Student: The target is a carboxypeptidase regulatory-like domain-containing protein from Planctomycetaceae. Its sequence is: MRQLSFLMLLNILLITGCSKGGSDAPALTSVSGVVMSKGKPMPGVNLEFRPEKSGAPSYATTNETGEFVLSYSDGREGAVPGSHTVKMIESFAPTSADGGDSPPPARPPGPPKEKTMKIEVKEDTTSMELSFD

The site spans several strands and the loops around them, and the starting design is an 82-residue helical minibinder: SAKEKLEKLIVKFFEEEEASIYKELYRMMKDLLKKGQMSKGQLFRIVHKTYEEYIKENGDKDRAYVQNALFYIINMIKNVAQ

Predicted structure:
């Protein structure tokens, strides 16, 4: 069997996707923690960790105990290591009109409260504590 | 296509932010995952791309509200069974 003949056929097909896979998803590190406000865990906070150098953002929303676990933009757990600009934004429910007898009143919500800070994401960052104050 | 239908529904949720649209998104994403037509990774990428395009077209006006809608969809994908 001439391996070069099969490799030439595969080389033509390598254009098809293997070369495009050369920009593999970046390595991620786990990031988890809690958001505090006025000394209490704060649920319902949307978190955006946007890396300052390379990579895509990671996201989370704090649960009922104010805790969060970041997910990267492709769905894997974690964030790229390095400096991040972190935005914390109060969440609010979508407007509900289902089941009402009359149209809901127009309620343009004011802009949600937000806070921005810079955080260095290190390997295996657990128990991070963020202040929304 | 399923991708185009999903993208249009995501944009509608960014525009209207209504719970009925959120429920419709959930049903569509659940169906796409169950039938193997998309993966969670594909759903995340479509949602983030749609958001970035929406913000580019509409500027920073109402960005905080659209971002809140984005987080609802992100959390939906995290919680939908595969």
């Amino acid at each position: 069997m001439r391996q070069l003949s099969f490799l030439m056929l595969l080389n033509i097909l390598l254009i098809t996707g293997c070369s495009k896979g050369g920009s593999d998803a970046p390595a991620l590190t786990s990031v988890s923690g809690v958001v505090m406000s006025k000394g209490k865990p704060m649920p319902g906070v949307n978190l955006e960790f946007r890396p300052e150098k390379s990579g895509a953002p990671s996201y989370a929303t704090t649960n009922e105990t104010g805790e969060f676990v970041l997910s990267y933009s492709d769905g894997r757990e974690g964030a790229v290591p390095g400096s991040h600009t972190v935005k914390m934004i109060e969440s609010f429910a979508p407007t509900s009109a289902d089941g009402g007898d009359s149209p809901p009143p127009a309620r343009p919500p004011g802009p949600p409260k937000e806070k921005t800070m810079k955080i260095e994401v290190k390997e295996d960052t657990t128990s991070m504590e963020l202040s929304f104050d | 296509s399923a991708k185009e239908k999903l993208e249009k529904l995501i944009v509608k949720f960014f525009e209207e932010e209504e719970a009925s649209i959120y429920k419709e998104l959930y049903r569509m994403m659940k169906d796409l995952l169950k039938k193997g037509q998309m993966s969670k990774g594909q759903l995340f990428r479509i949602v983030h791309k749609t958001y970035e395009e929406y913000i580019k077209e509409n500027g920073d006006k109402d960005r905080a509200y659209v971002q809140n809608a984005l987080f609802y969809i992100i959390n939906m994908i995290k919680n939908v069974a595969q």

Tutor: Every structure and binding effect we discuss comes from prediction rather than measurement. Each variant is compared with the parent, meaning the best design so far.

Student: What does asparagine in place of Phe71 do, in the binder's fourth helix?

Tutor: Predicted binding is essentially unchanged. Phenylalanine rests against the target's Asn46, Leu47 and Tyr59, while asparagine keeps only Asn46. New contacts elsewhere, including a hydrogen bond from binder Tyr51 to target Glu48, may compensate.

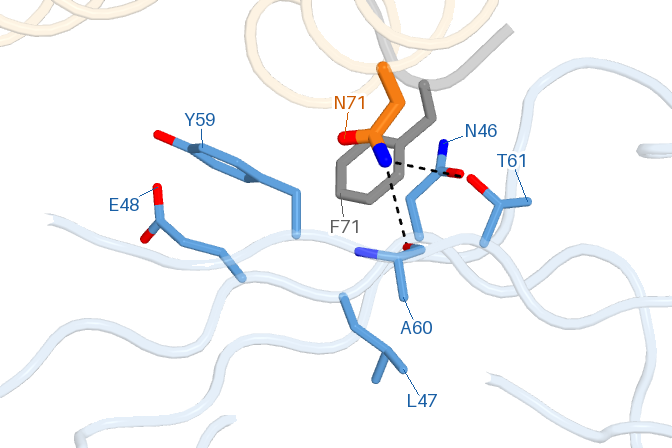
Asparagine in place of Phe71 is shown near target Asn46 and Tyr59, with the old side chain gray, the new one orange and target residues blue. Each close-up shows one of several predicted models, with close polar atoms joined by dashes; the description keeps to bonds found in a majority of the models.

Student: And tyrosine in place of Phe44, in helix three, with valine in place of Gln67, in helix four?

Tutor: The calculation strongly disfavors this variant. In the parent, Phe44 lies against target Asp74 and Gly75, and Gln67 against target Ile89. The variant cannot be placed reliably, so neither edit can be singled out.

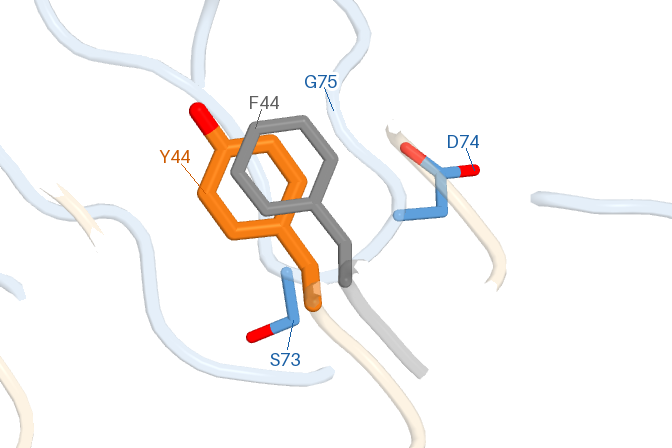
Tyrosine in place of Phe44 is overlaid on the parent's pose beside target Asp74 and Gly75.

Student: What about alanine in place of Lys23, in helix two?

Tutor: It ties with the parent by the score. Neither side chain makes lasting contact with the target, which probably explains the tolerance.

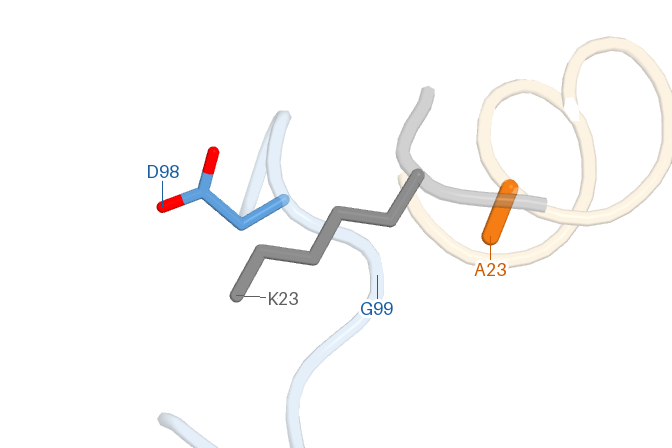
Alanine in place of Lys23 appears with target Asp98 and Gly99.

Student: How about alanine in place of Glu16, in helix one, and threonine in place of Glu17, in the following loop?

Tutor: Predicted binding stays about level. Glu16 only grazes target Thr95, but Glu17 hydrogen-bonds to it through the backbone. Alanine makes no stable contact and threonine just brushes target Pro94, so those bonds seem dispensable here.

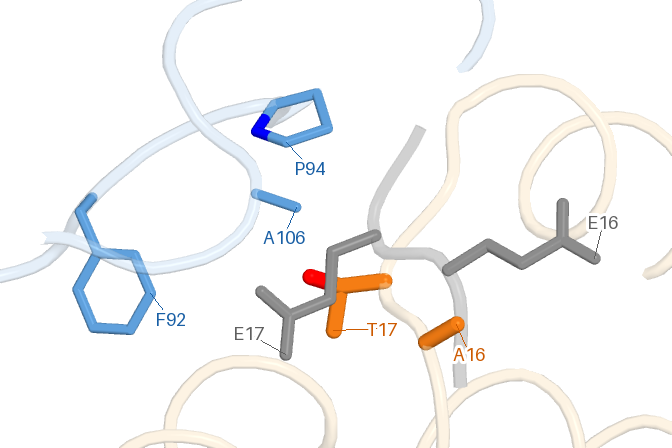
Threonine in place of Glu17 and alanine in place of Glu16 appear with target Phe92 and Pro94.

Student: In helix four, what comes of methionine in place of Tyr72 and tyrosine in place of Asn75?

Tutor: Predicted binding is reduced. Methionine touches target Ala93 and Pro94 but lacks the hydroxyl for Tyr72's hydrogen bond to the backbone of target Phe92. Asn75's bond to target Thr61 also goes, as do contacts from binder Phe13 and Glu17. Either edit could be responsible.

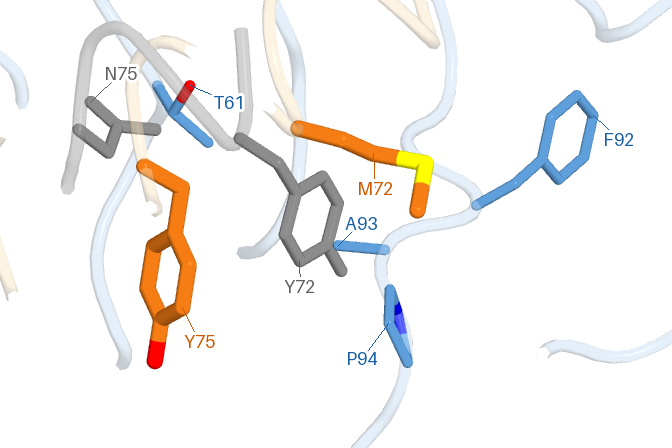
Methionine in place of Tyr72 and tyrosine in place of Asn75 appear with target Thr61, Phe92 and Pro94.

Student: And asparagine in place of Arg45, in helix three?

Tutor: The calculation has no real preference. Arginine skims target Ser73 and Asp74; asparagine settles against Asp74 without evident benefit.

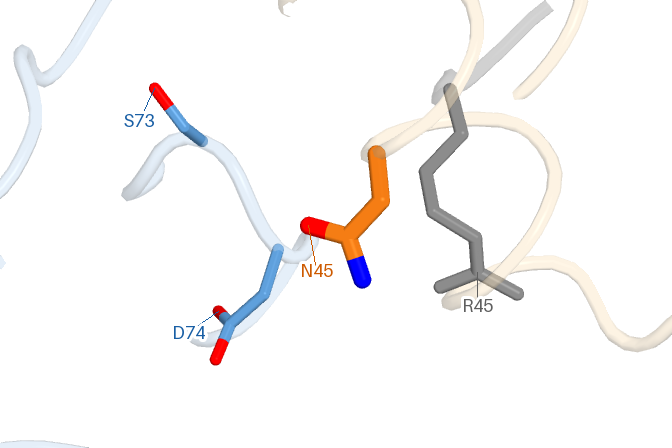
Asparagine in place of Arg45 is drawn with target Ser73 and Asp74.

Student: What does tryptophan in place of Phe44 do?

Tutor: Predicted binding is about the same. The larger ring keeps target Asp74 and Gly75 and spreads over Ser71, Tyr72 and Ser73 in that loop. There seems to be room, but covering more surface brings no clear gain.

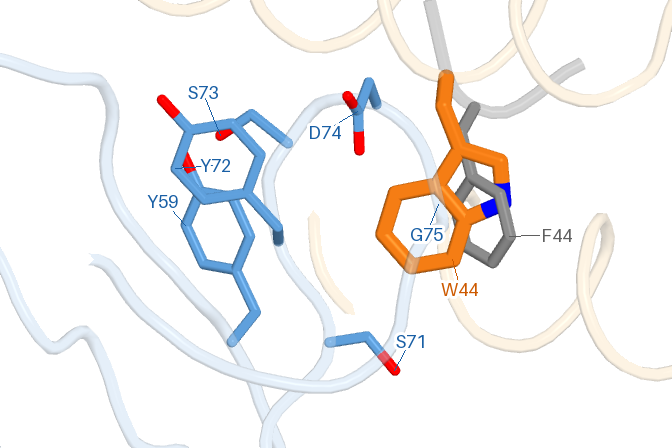
Tryptophan in place of Phe44 is shown beside the target loop from Ser71 to Gly75.

Student: And lysine in place of Arg45?

Tutor: The two are comparable by the score. Both are long and positively charged, and both make only glancing contact with target Ser73 and Asp74.

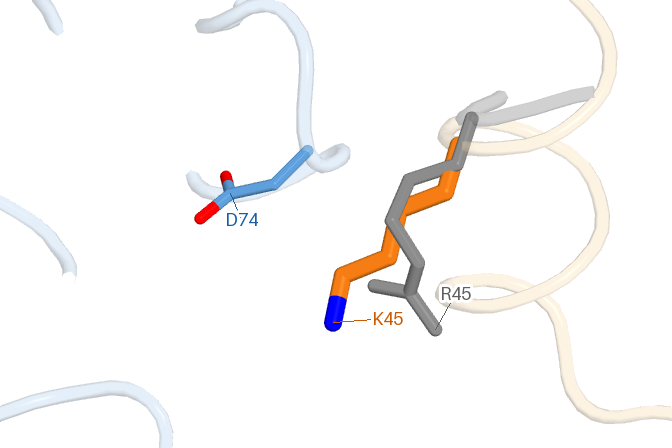
Lysine in place of Arg45 appears with target Asp74.

Student: What about alanine in place of Gln67?

Tutor: Predicted binding is little changed. Alanine hardly reaches target Ile89, where glutamine rests. The binder shifts, trading contacts at target Pro94 and Thr95 for others at Gly100, Pro103 and Pro104, which may balance out.

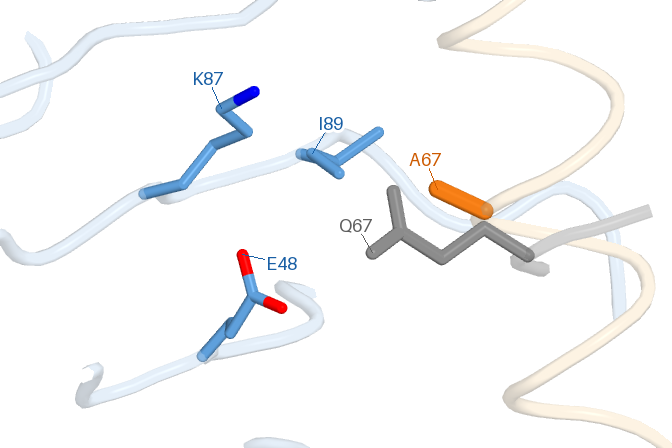
Alanine in place of Gln67 is drawn with target Glu48, Lys87 and Ile89.

Student: How does helix four take isoleucine in place of Phe71 with arginine in place of Lys78?

Tutor: This variant is inferior by the score. Arginine preserves the hydrogen bond to target Ser71, but isoleucine loses target Leu47. Binder Phe13 and Glu17 lose contacts too, and binder Glu52 nears the similarly negative target Glu48. Any of these could contribute.

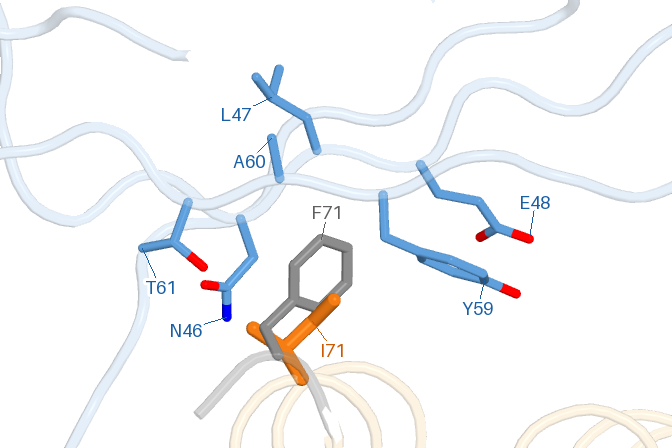
Isoleucine in place of Phe71 appears with target Asn46, Leu47 and Tyr59.

Student: And glutamine in place of Ala64, early in that helix?

Tutor: The calculation rates it alongside the parent. Either residue leans on target Pro112, so the longer side chain appears to add little.

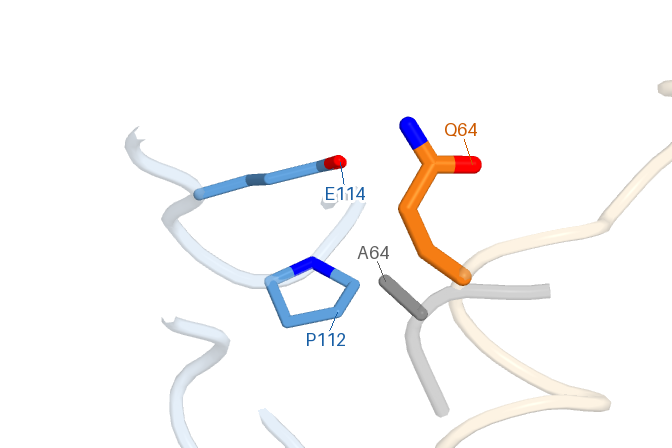
Glutamine in place of Ala64 is shown with target Pro112 and Glu114.

Student: What about leucine in place of Phe13, in helix one, with aspartate in place of Phe71?

Tutor: Predicted binding is sharply reduced, and no dependable arrangement emerges. The edits remove the rings that meet target Pro94 and the patch around target Tyr59. Burying a negative charge near target Glu48 could be costly, but that effect is not isolated.

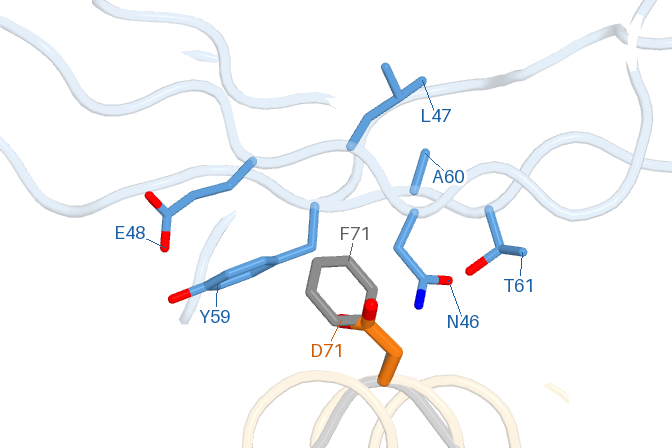
Aspartate in place of Phe71 is overlaid on the parent's pose near target Asn46, Glu48 and Tyr59.

Student: What does tyrosine in place of Lys78 do alone?

Tutor: It is disfavored by the calculation. Lysine hydrogen-bonds to target Ser71, whereas tyrosine finds no lasting partner. The binder moves, and its Phe13 and Glu17 lose their hold on target Pro94 and Thr95. A flexible donor may help position this parent.

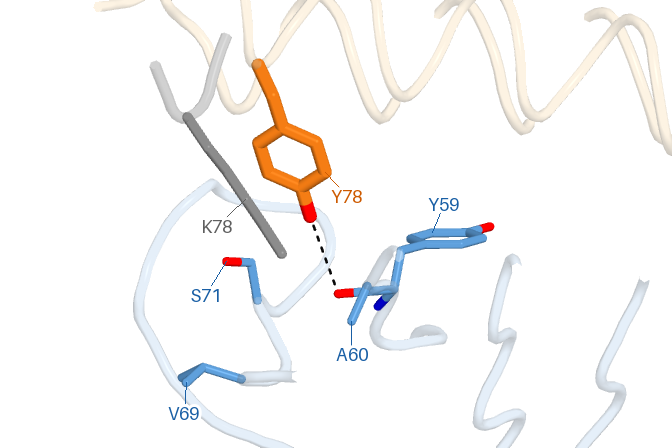
Tyrosine in place of Lys78 appears with target Tyr59 and Ser71.

Student: And tyrosine in place of Phe71 with threonine in place of Lys78?

Tutor: That pair is far inferior by the score. The added hydroxyl may fit poorly where phenylalanine sits, and threonine may fall short of target Ser71, but without a trustworthy model of the complex these are guesses.

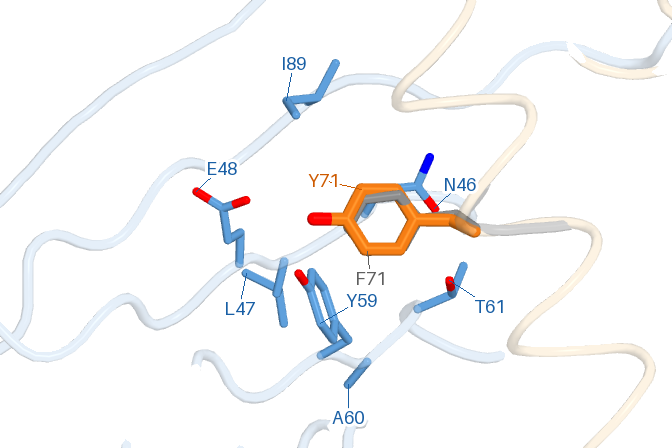
Tyrosine in place of Phe71 is overlaid on the parent's pose near target Asn46, Leu47 and Tyr59.

Student: What about arginine in place of Ile74, in helix four?

Tutor: Predicted binding is greatly improved, and this variant becomes the parent. Like isoleucine, arginine lies against target Tyr59, but it also hydrogen-bonds to the backbone of target Ser71, Tyr72 and Ser73, and to Ser71's side chain. Its long stem probably preserves the packing while its guanidinium group supplies donors to the loop's oxygens. That apparently outweighs losses elsewhere, including binder Asn75's bond to target Thr61.

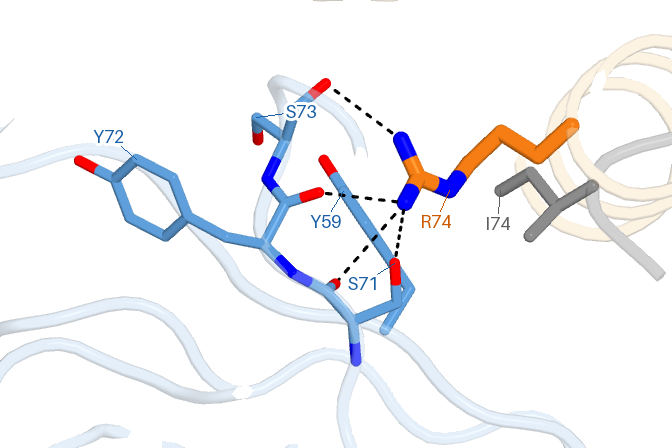
Arginine in place of Ile74 is drawn with target Tyr59, Ser71, Tyr72 and Ser73.

Student: On that parent, what comes of leucine in place of Gln67 and asparagine in place of Phe71?

Tutor: The variant is superior by the score, so both edits are carried forward with Arg74. Leucine gives up the hydrogen bond glutamine makes to target Glu48 in this parent, but nestles among target Asn46, Glu48, Tyr59 and Ile89. Asparagine trades the ring's broad packing for hydrogen bonds to target Asn46, Thr61 and the Ala60 backbone. Since asparagine alone is neutral in the starting design, any benefit from it may depend on its neighbors, and neither edit earns sole credit.

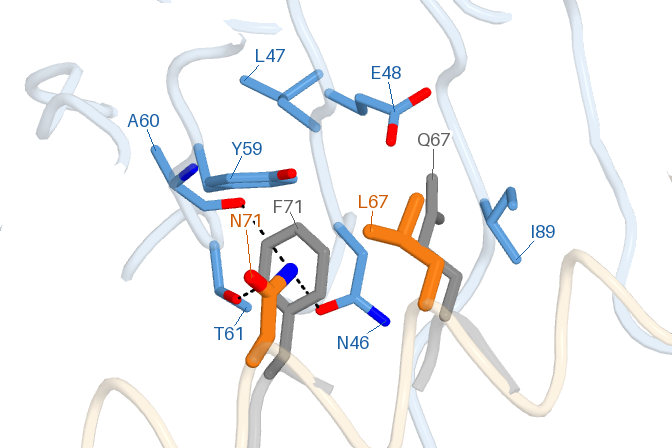
Asparagine in place of Phe71 and leucine in place of Gln67 appear with target Asn46, Tyr59, Thr61 and Ile89.

Student: And arginine in place of Lys23 with histidine in place of Arg74?

Tutor: Predicted binding is roughly unchanged, so the parent stays. Histidine loses arginine's backbone bonds but keeps the hydrogen bond to target Ser71 and sits against target Tyr59, Ser71 and Ser73, which may suffice. Binder Arg23 only grazes target Asp98.

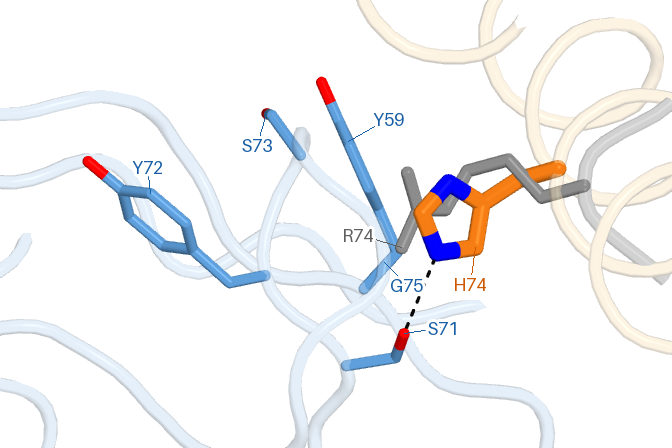
Histidine in place of Arg74 is shown with target Tyr59, Ser71 and Ser73.

Student: What about glycine in place of Glu16 with glutamine in place of Arg74?

Tutor: This variant is heavily disfavored by the calculation. Glutamine loses the bonds to the target loop and scarcely reaches target Tyr59, and the binder shifts. Position 16 has only faint contact before and after, which points toward the loss of Arg74, although glycine could also loosen helix one.

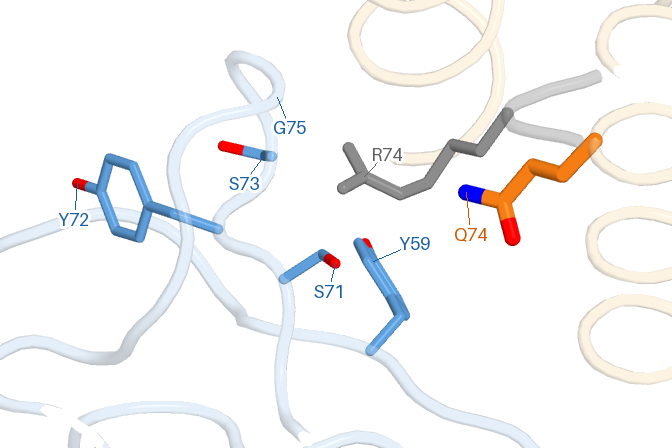
Glutamine in place of Arg74 appears with target Tyr59, Ser71 and Ser73.

Student: And proline in place of Ala64?

Tutor: It is level with the parent by the score. Both residues touch target Ile89 and Pro112. Proline is probably tolerated because it sits near the start of the helix.

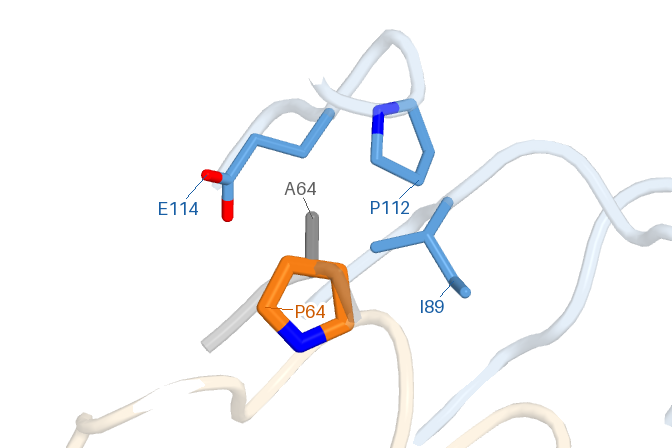
Proline in place of Ala64 is drawn with target Ile89 and Pro112.

Student: Which design comes out best overall?

Tutor: The one carrying Leu67, Asn71 and Arg74, whose predicted binding is greatly improved over the start and whose interface is modelled with confidence: SAKEKLEKLIVKFFEEEEASIYKELYRMMKDLLKKGQMSKGQLFRIVHKTYEEYIKENGDKDRAYVLNALNYIRNMIKNVAQ

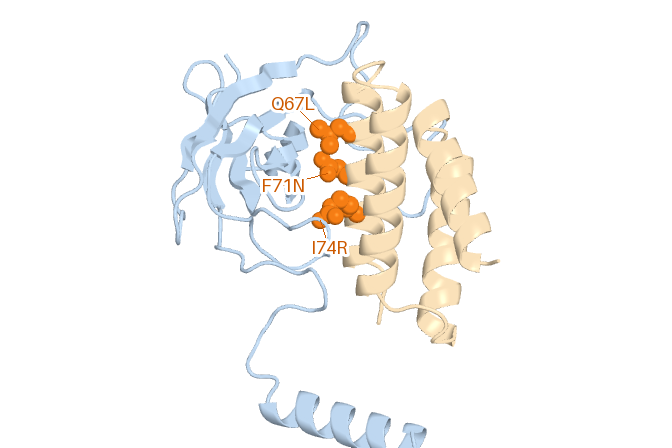
The final complex shows the target in pale blue and the binder in pale orange, with side chains that differ from the start as orange spheres.

Student: So what does this target want from a binder?

Tutor: The predictions favor an interface centered on helix four. Position 74 does best with a side chain that both covers target Tyr59 and hydrogen-bonds to the loop at target Ser71: arginine, or possibly histidine. Alongside it, they favor hydrophobic Leu67 on the target's strands paired with polar Asn71 bonding to target Asn46 and Thr61.

Around that core, binder Asn68 and Tyr72 bond to the backbone of target Phe92, binder Phe13 and Phe44 lay aromatic rings against target loops, and binder Glu52 and Arg63 form salt bridges with target Arg50 and Glu48. Binder positions 23, 45 and 64 tolerate the edits tried, without gain.

The calculation argues against tyrosine at 78, at least in the starting design. It also disfavors variants with glutamine at 74, with isoleucine, aspartate or tyrosine at 71, with Tyr44 plus Val67, or with Met72 plus Tyr75, though all of those warnings come from paired edits.